The target is a K Homology domain-containing protein from Culicoidea, and the sequence shown may be just one domain of it. Its binding site spans helices and strands, mixing hydrophobic side chains with charged ones, many of them lysines. The binder is a 74-residue minibinder.

Target sequence: MEVDIVPMPTGPKESASAKEKPVKRSGAETRKVFIPRTRKTALKENWMKIFTPVVEQLSLKIRYNIKQNQVELQTSPATPDALYIQKAADFVRAFALGFEVEDALAMIRLDDLFIESFDVTDVKSLKGDHLSRAIGRVAGKGGRTKFTIENTTKTRIVLQGSKIHVMGSYKYIQHAKRALSHLILGSPASKVYGNLRTAVH

Starting binder: SKQAVEDLFFAYRIDETEEELIDFIARVEEVLKDEGLTDEERSDLEFVRKASRLRRAYLERKRLEREGIGGANQ

Predicted starting complex, target first:
């Protein structure tokens, strides 16, 4: 089945990507994507899965700069479209945010995928045990609640502490956000699933 | 030992040729024989070796395809 993961940066305010679009100049273009320390081991372990699509499908140059903790991307004479470097940067950025490589690859294959990020506390001001319980409701036992929302909305969800990243199409990201917001506010998972399935058809 | 590791990291580039990569990989393999490496240094060098081997293999394949040897255009 095709990937129907849905995006939502409504502009630069919610994007985790680089601050600016590719710089247009004659010759090679370069992008740098910072890799958090918490993702360094995963990057090394998955390097072939990251390297291969970037060089084979996008005809770009790529390396990991250990000293600067960043992936570097560069166009080559074989790169057919200057926009390919942005596709690669978005792919690597999705990985850096915590998405699995297989999920992040959708950023290369599809054009209308976005990542929207928010904090649990954006929905409700919570601290201490109340915040911990809200995070627990989002994940569910064994991650089952998160998994159910992902499948129903055709999204992928990364939960890091109180920070949430949702990758998918704009419409489905909104459905996922609404479901997650209801869970954060205390609604039972079964009610959230029922309403979600009705909303997405 | 530490200077040798730093020299390798500075020599590792995005645009090395196939021949430069062969030489670079051999240098990395020699430094990896040093039992005095920290765990982090060993891990980083093993990664650099892996990444360099991947790029060398890619460049080799592209060269063979350009020369008509690789058979992919049969």
């Amino acid at each position: 089945m095709e990937v129907d993961i849905v995006p939502m940066p409504t502009g630069p305010k919610e994007s985790a990507s680089a601050k600016e679009k590719p710089v247009k100049r004659s010759g090679a273009e370069t992008r740098k994507v910072f890799i958090p320390r918490t993702r360094k081991t995963a990057l090394k372990e998955n390097w072939m899965k990251i390297f291969t699509p970037v060089v084979e499908q996008l005809s770009l140059k790529i390396r990991y700069n250990i000293k600067q903790n960043q992936v570097e991307l560069q166009t080559s004479p074989a790169t057919p479209d200057a926009l390919y470097i942005q596709k690669a940067a978005d792919f690597v950025r999705a990985f850096a945010l915590g998405f699995e490589v297989e999920d992040a690859l959708a950023m290369i294959r599809l054009d209308d995928l976005f990542i929207e990020s928010f904090d649990v506390t954006d929905v409700k001001s919570l601290k201490g045990d109340h915040l911990s319980r809200a995070i627990g409701r989002v994940a569910g036992k064994g991650g089952r609640t998160k998994f159910t929302i992902e499948n129903t909305t055709k999204t992928r969800i990364v939960l890091q502490g109180s920070k949430i990243h949702v990758m998918g199409s704009y419409k489905y990201i909104q459905h996922a956000k609404r479901a997650l917001s209801h869970l954060i506010l205390g609604s039972p998972a079964s009610k959230v699933y029922g309403n979600l399935r009705t909303a997405v058809h | 030992s530490k200077q040798a590791v730093e020299d390798l990291f500075f020599a590792y580039r995005i645009d090395e040729t196939e021949e430069e990569l062969i030489d670079f990989i051999a240098r990395v393999e020699e430094v990896l024989k040093d039992e005095g490496l920290t765990d982090e240094e060993r891990s980083d060098l093993e990664f650099v070796r892996k990444a360099s081997r991947l790029r060398r293999a890619y460049l080799e394949r592209k060269r063979l395809e350009r020369e008509g040897i690789g058979g992919a255009n049969q």

All structures and outcomes here come from computation, not from experiment. Each trial makes one replacement in the working design, the best binder so far, and is compared with it.

Suppose A to G at position 51 were present, where the binder's third helix just grazes target W47. Would this become a poorer binder?

Prediction: Yes, a far poorer one. Glycine still grazes W47, but contacts elsewhere disappear, including the salt bridge from binder E6 to target K67. Its flexibility probably unsettles the helix.

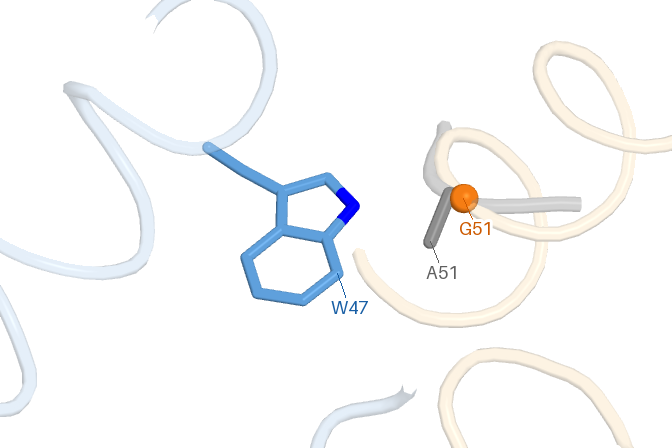
A to G at position 51 beside target W47, with the old side chain gray, the new one orange and target residues blue. In every panel, a dashed line is a polar contact in that particular model; the text follows the consensus of the predictions, so the two can differ.

Binder D44, in the third helix, forms salt bridges with target K40 and K44 and rests against I66. What happens to affinity with D to Y at position 44?

Prediction: Affinity falls steeply. No reliable bound arrangement emerges, probably because a bulky, neutral ring cannot stand in for a negative charge between lysines.

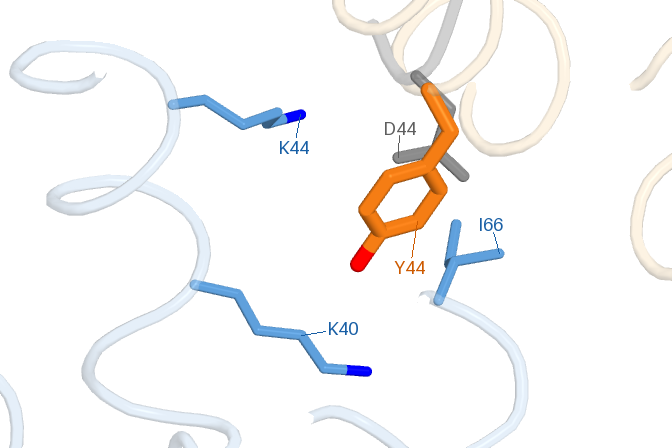
D to Y at position 44, with target K40, K44 and I66.

The binder's loop residue I14 nestles against target K61, I62, R63 and Q74. Is I to V at position 14 an upgrade?

Prediction: No, a large downgrade. Valine keeps the other contacts but loses target I62, and binder E6 and K50 lose their polar links. The shorter side chain seems to underfill this patch of strands.

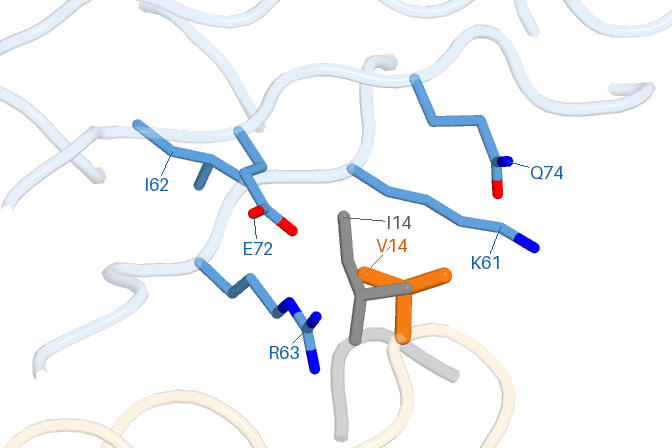
I to V at position 14, with target K61, I62, R63 and Q74.

Suppose E to W at position 6 were present, replacing the first-helix glutamate that pairs with target K67. Would binding be poorer?

Prediction: Yes, much poorer. Tryptophan only brushes K67 and the binder shifts, suggesting that a large ring is no substitute for the charge pair.

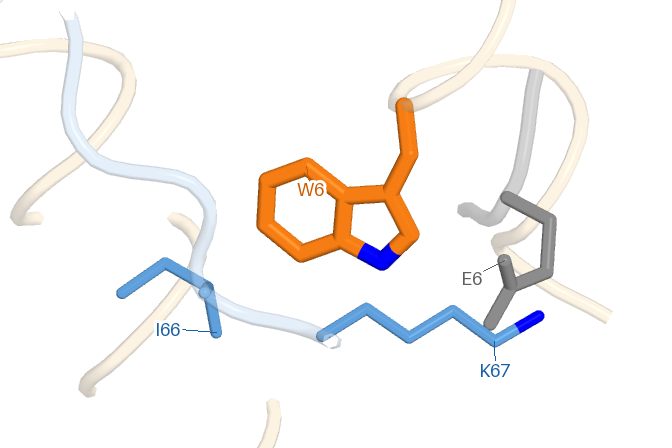
E to W at position 6 near target I66 and K67, with the old binder laid onto the new pose.

Binder D15, in the loop, makes only glancing contact with target K61. What does D to M at position 15 do to affinity?

Prediction: Affinity holds about steady. Binder M15 and R13 gain backbone hydrogen bonds to target R63, but binder I14 loses most of its packing and binder R55 approaches the like-charged R63. Gains and losses may cancel.

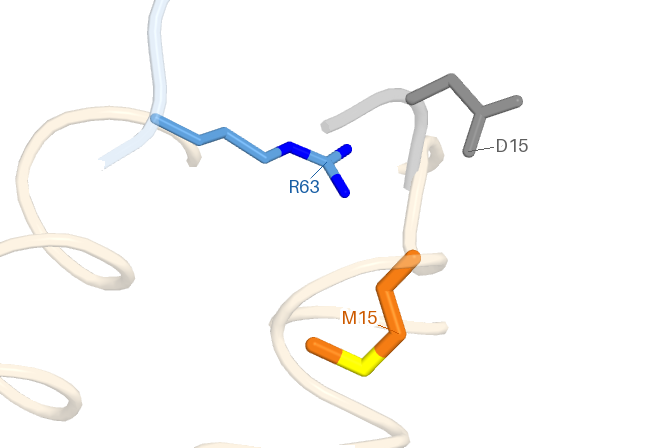
D to M at position 15 near target R63, with the old binder laid onto the new pose.

Binder Y12, also in the loop, lies against target R63 and makes a backbone hydrogen bond to it. Is Y to V at position 12 an upgrade?

Prediction: No, a major downgrade. Valine scarcely reaches R63, and the hydrogen bond goes too. The ring's broad face probably helps hold the loop in place.

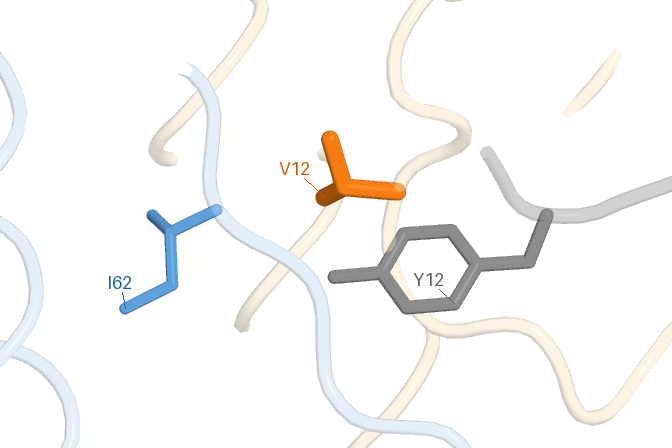
Y to V at position 12 near target I62, with the old binder laid onto the new pose.

Suppose Y to M at position 58 were present, where the third helix meets target F51, V55 and E56. Would this be a poorer binder?

Prediction: Yes, a much poorer one. Methionine merely skims target M48 and E56. The binder shifts, its K62 pairing with target E56 while its I14 loses most of its packing. The aromatic ring likely anchors this end better than a flexible chain.

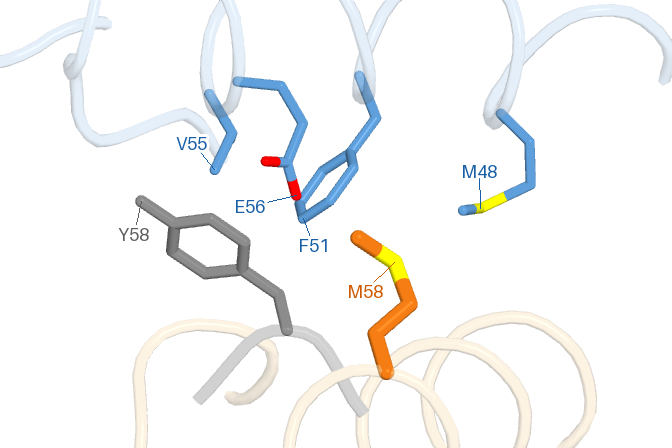
Y to M at position 58, with target M48, F51, V55 and E56.

Further along that helix, binder R61 forms a salt bridge with target E56. What happens to affinity with R to E at position 61?

Prediction: Affinity drops sharply. The new glutamate sits close to E56, presumably turning attraction into repulsion.

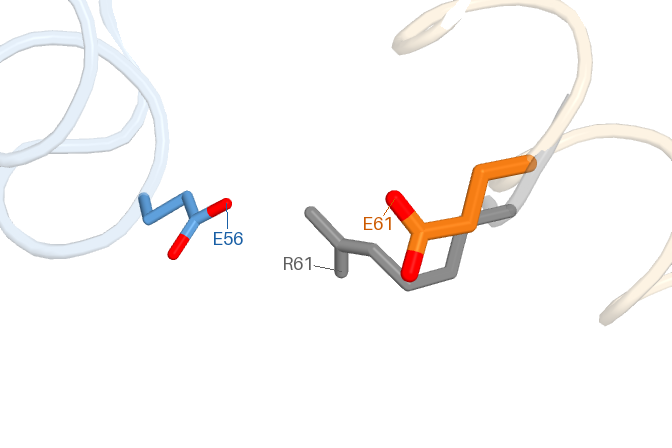
R to E at position 61, with target E56.

Is D to Q at position 44 an upgrade over the aspartate that bridges target K40 and K44 and touches I66?

Prediction: No, a large downgrade. The binder cannot be placed with confidence. Glutamine is polar but neutral and longer, so hydrogen bonding capacity alone appears insufficient.

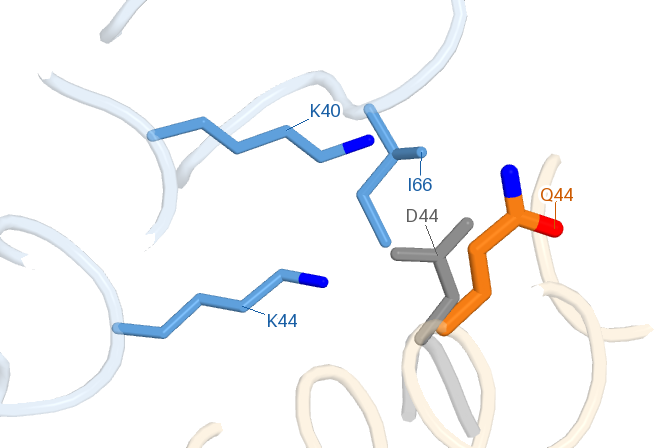
D to Q at position 44, laid onto the earlier pose, with target K40, K44 and I66.

Suppose A to V at position 51 were present, where alanine lightly touches target W47. Would binding suffer?

Prediction: No, it is about as good as before. Valine presses against target W47 and M48, and the binder shifts. Its F10 gains contact with target R63 and N65 and its F9 trades packing for a backbone hydrogen bond, while its E6 and Y12 lose polar links. The extra bulk seems to be absorbed through an even exchange.

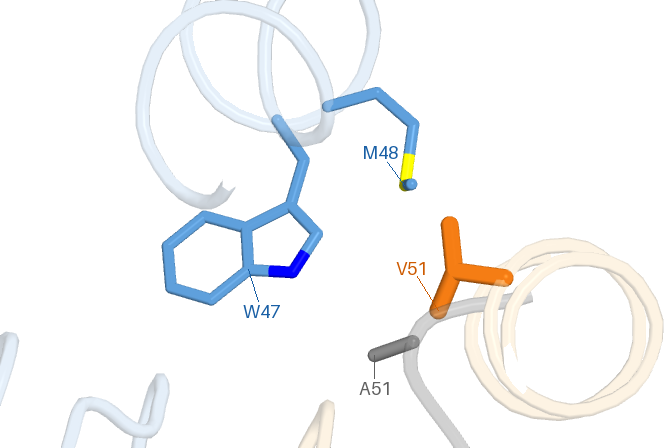
A to V at position 51, with target W47 and M48.

Binder L54, in the third helix, sits against target M48 and F51. How does affinity respond to L to K at position 54?

Prediction: Affinity falls a long way. No dependable complex emerges, likely because burying a charge against methionine and phenylalanine is costly.

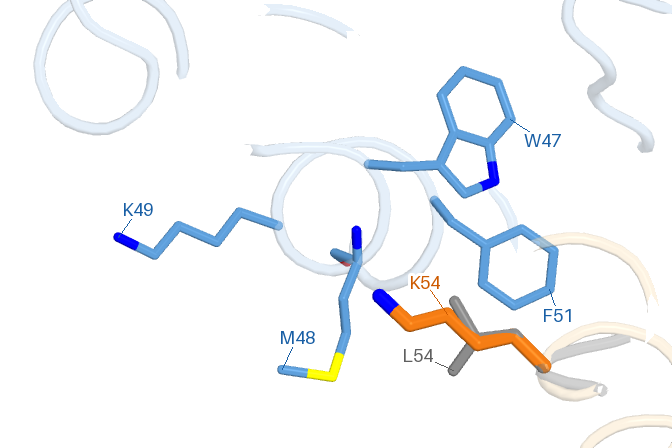
L to K at position 54, laid onto the earlier pose, with target W47, M48, K49 and F51.

Is A to F at position 51 an upgrade over alanine and its faint contact with target W47?

Prediction: No, a severe downgrade. The binder finds no convincing placement. Since valine is tolerated, phenylalanine probably exceeds the available room.

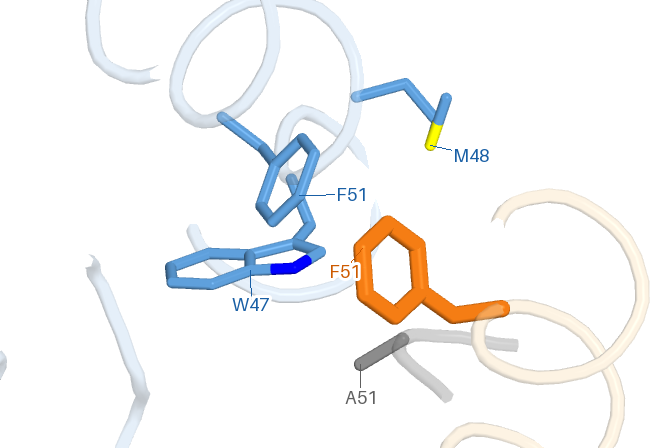
A to F at position 51, with target W47, M48 and F51.

Suppose L to I at position 54 were present, where leucine meets target M48 and F51. Would this become a poorer binder?

Prediction: No, a better one. Isoleucine touches the same residues, so the contacts alone do not explain the gain, though its branching may fit this hydrophobic surface more closely. The replacement enters the working design.

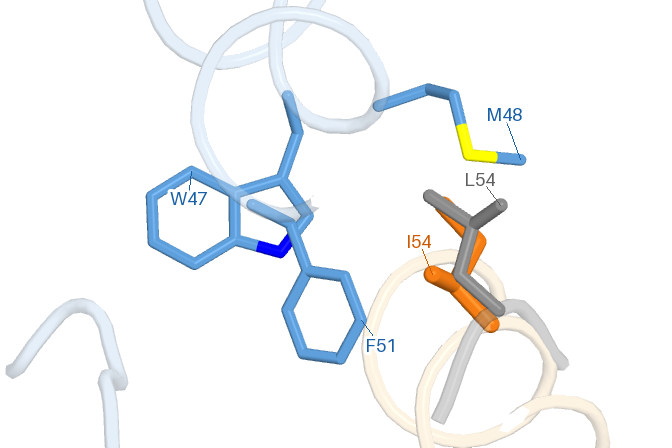
L to I at position 54, with target W47, M48 and F51.

Binder R56, in the third helix, has no lasting contact with the target. What happens to affinity with R to L at position 56?

Prediction: Affinity stays about level. Leucine makes no lasting contact either, so this position probably lies outside the interface. The working design keeps arginine.

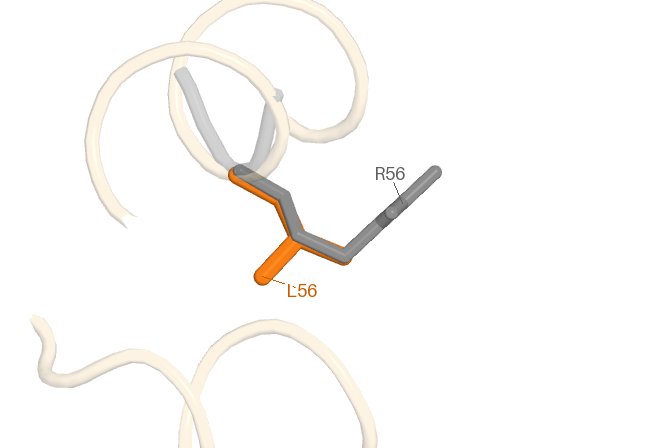
R to L at position 56, with no target residue near enough to draw.

Binder V48, on the same helix, only just reaches target I66. Is V to L at position 48 an upgrade?

Prediction: Yes, an upgrade. Leucine settles against I66, its extra length apparently closing a gap between hydrophobic surfaces. It joins I54 in the working design.

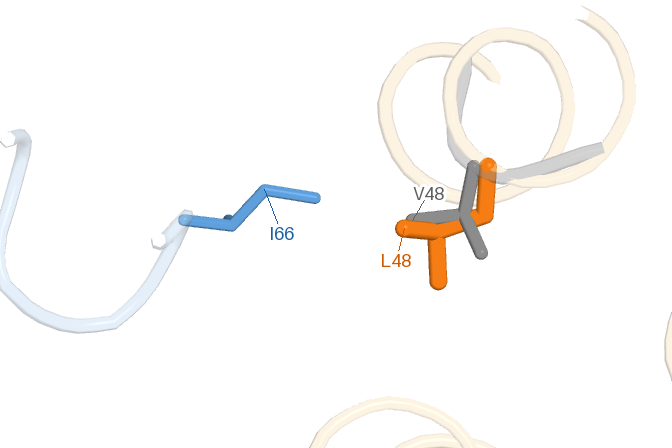
V to L at position 48, with target I66.

Suppose D to S at position 44 were present, replacing the aspartate that engages target K40, K44 and I66. Would binding be poorer?

Prediction: Yes, far poorer. Serine still touches I66, but the salt bridges vanish, as does the one from binder E40 to target K40. With tyrosine and glutamine also faring badly, lost charge is the likeliest common cause.

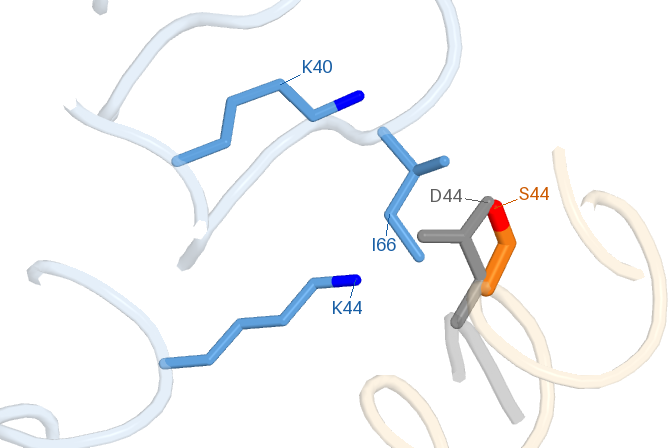
D to S at position 44, with target K40, K44 and I66.

The best design overall carries L to I at position 54 and V to L at position 48. It is predicted to bind far better than the start, with a confidently modelled interface.

Final binder: SKQAVEDLFFAYRIDETEEELIDFIARVEEVLKDEGLTDEERSDLEFLRKASRIRRAYLERKRLEREGIGGANQ

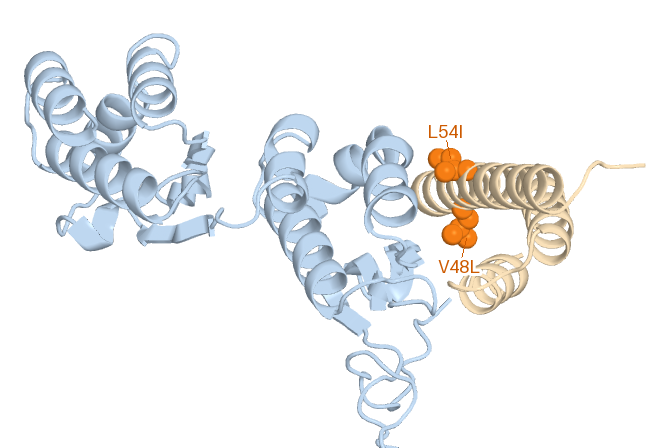
The final complex, with the target pale blue, the binder pale orange and the side chains that differ from the start as orange spheres.

What does this target want from a binder?

The predictions favor a helix with a closely fitted hydrophobic face: leucine at 48 against target I66, isoleucine at 54 against target M48 and F51, and tyrosine at 58 against target F51, V55 and E56. Position 51 suits alanine or valine. Binder F47 and R55 also line this face, though neither is varied.

They also favor complementary charges around that face: aspartate at 44 for target K40 and K44, glutamate at 6 for target K67, and arginine at 61 for target E56. In the loop, tyrosine at 12 and isoleucine at 14 cover the target's strands.

The predictions argue against removing or reversing those charges, shrinking either loop side chain, giving up the ring at 58, putting lysine at 54, or placing glycine or a bulky ring at 51.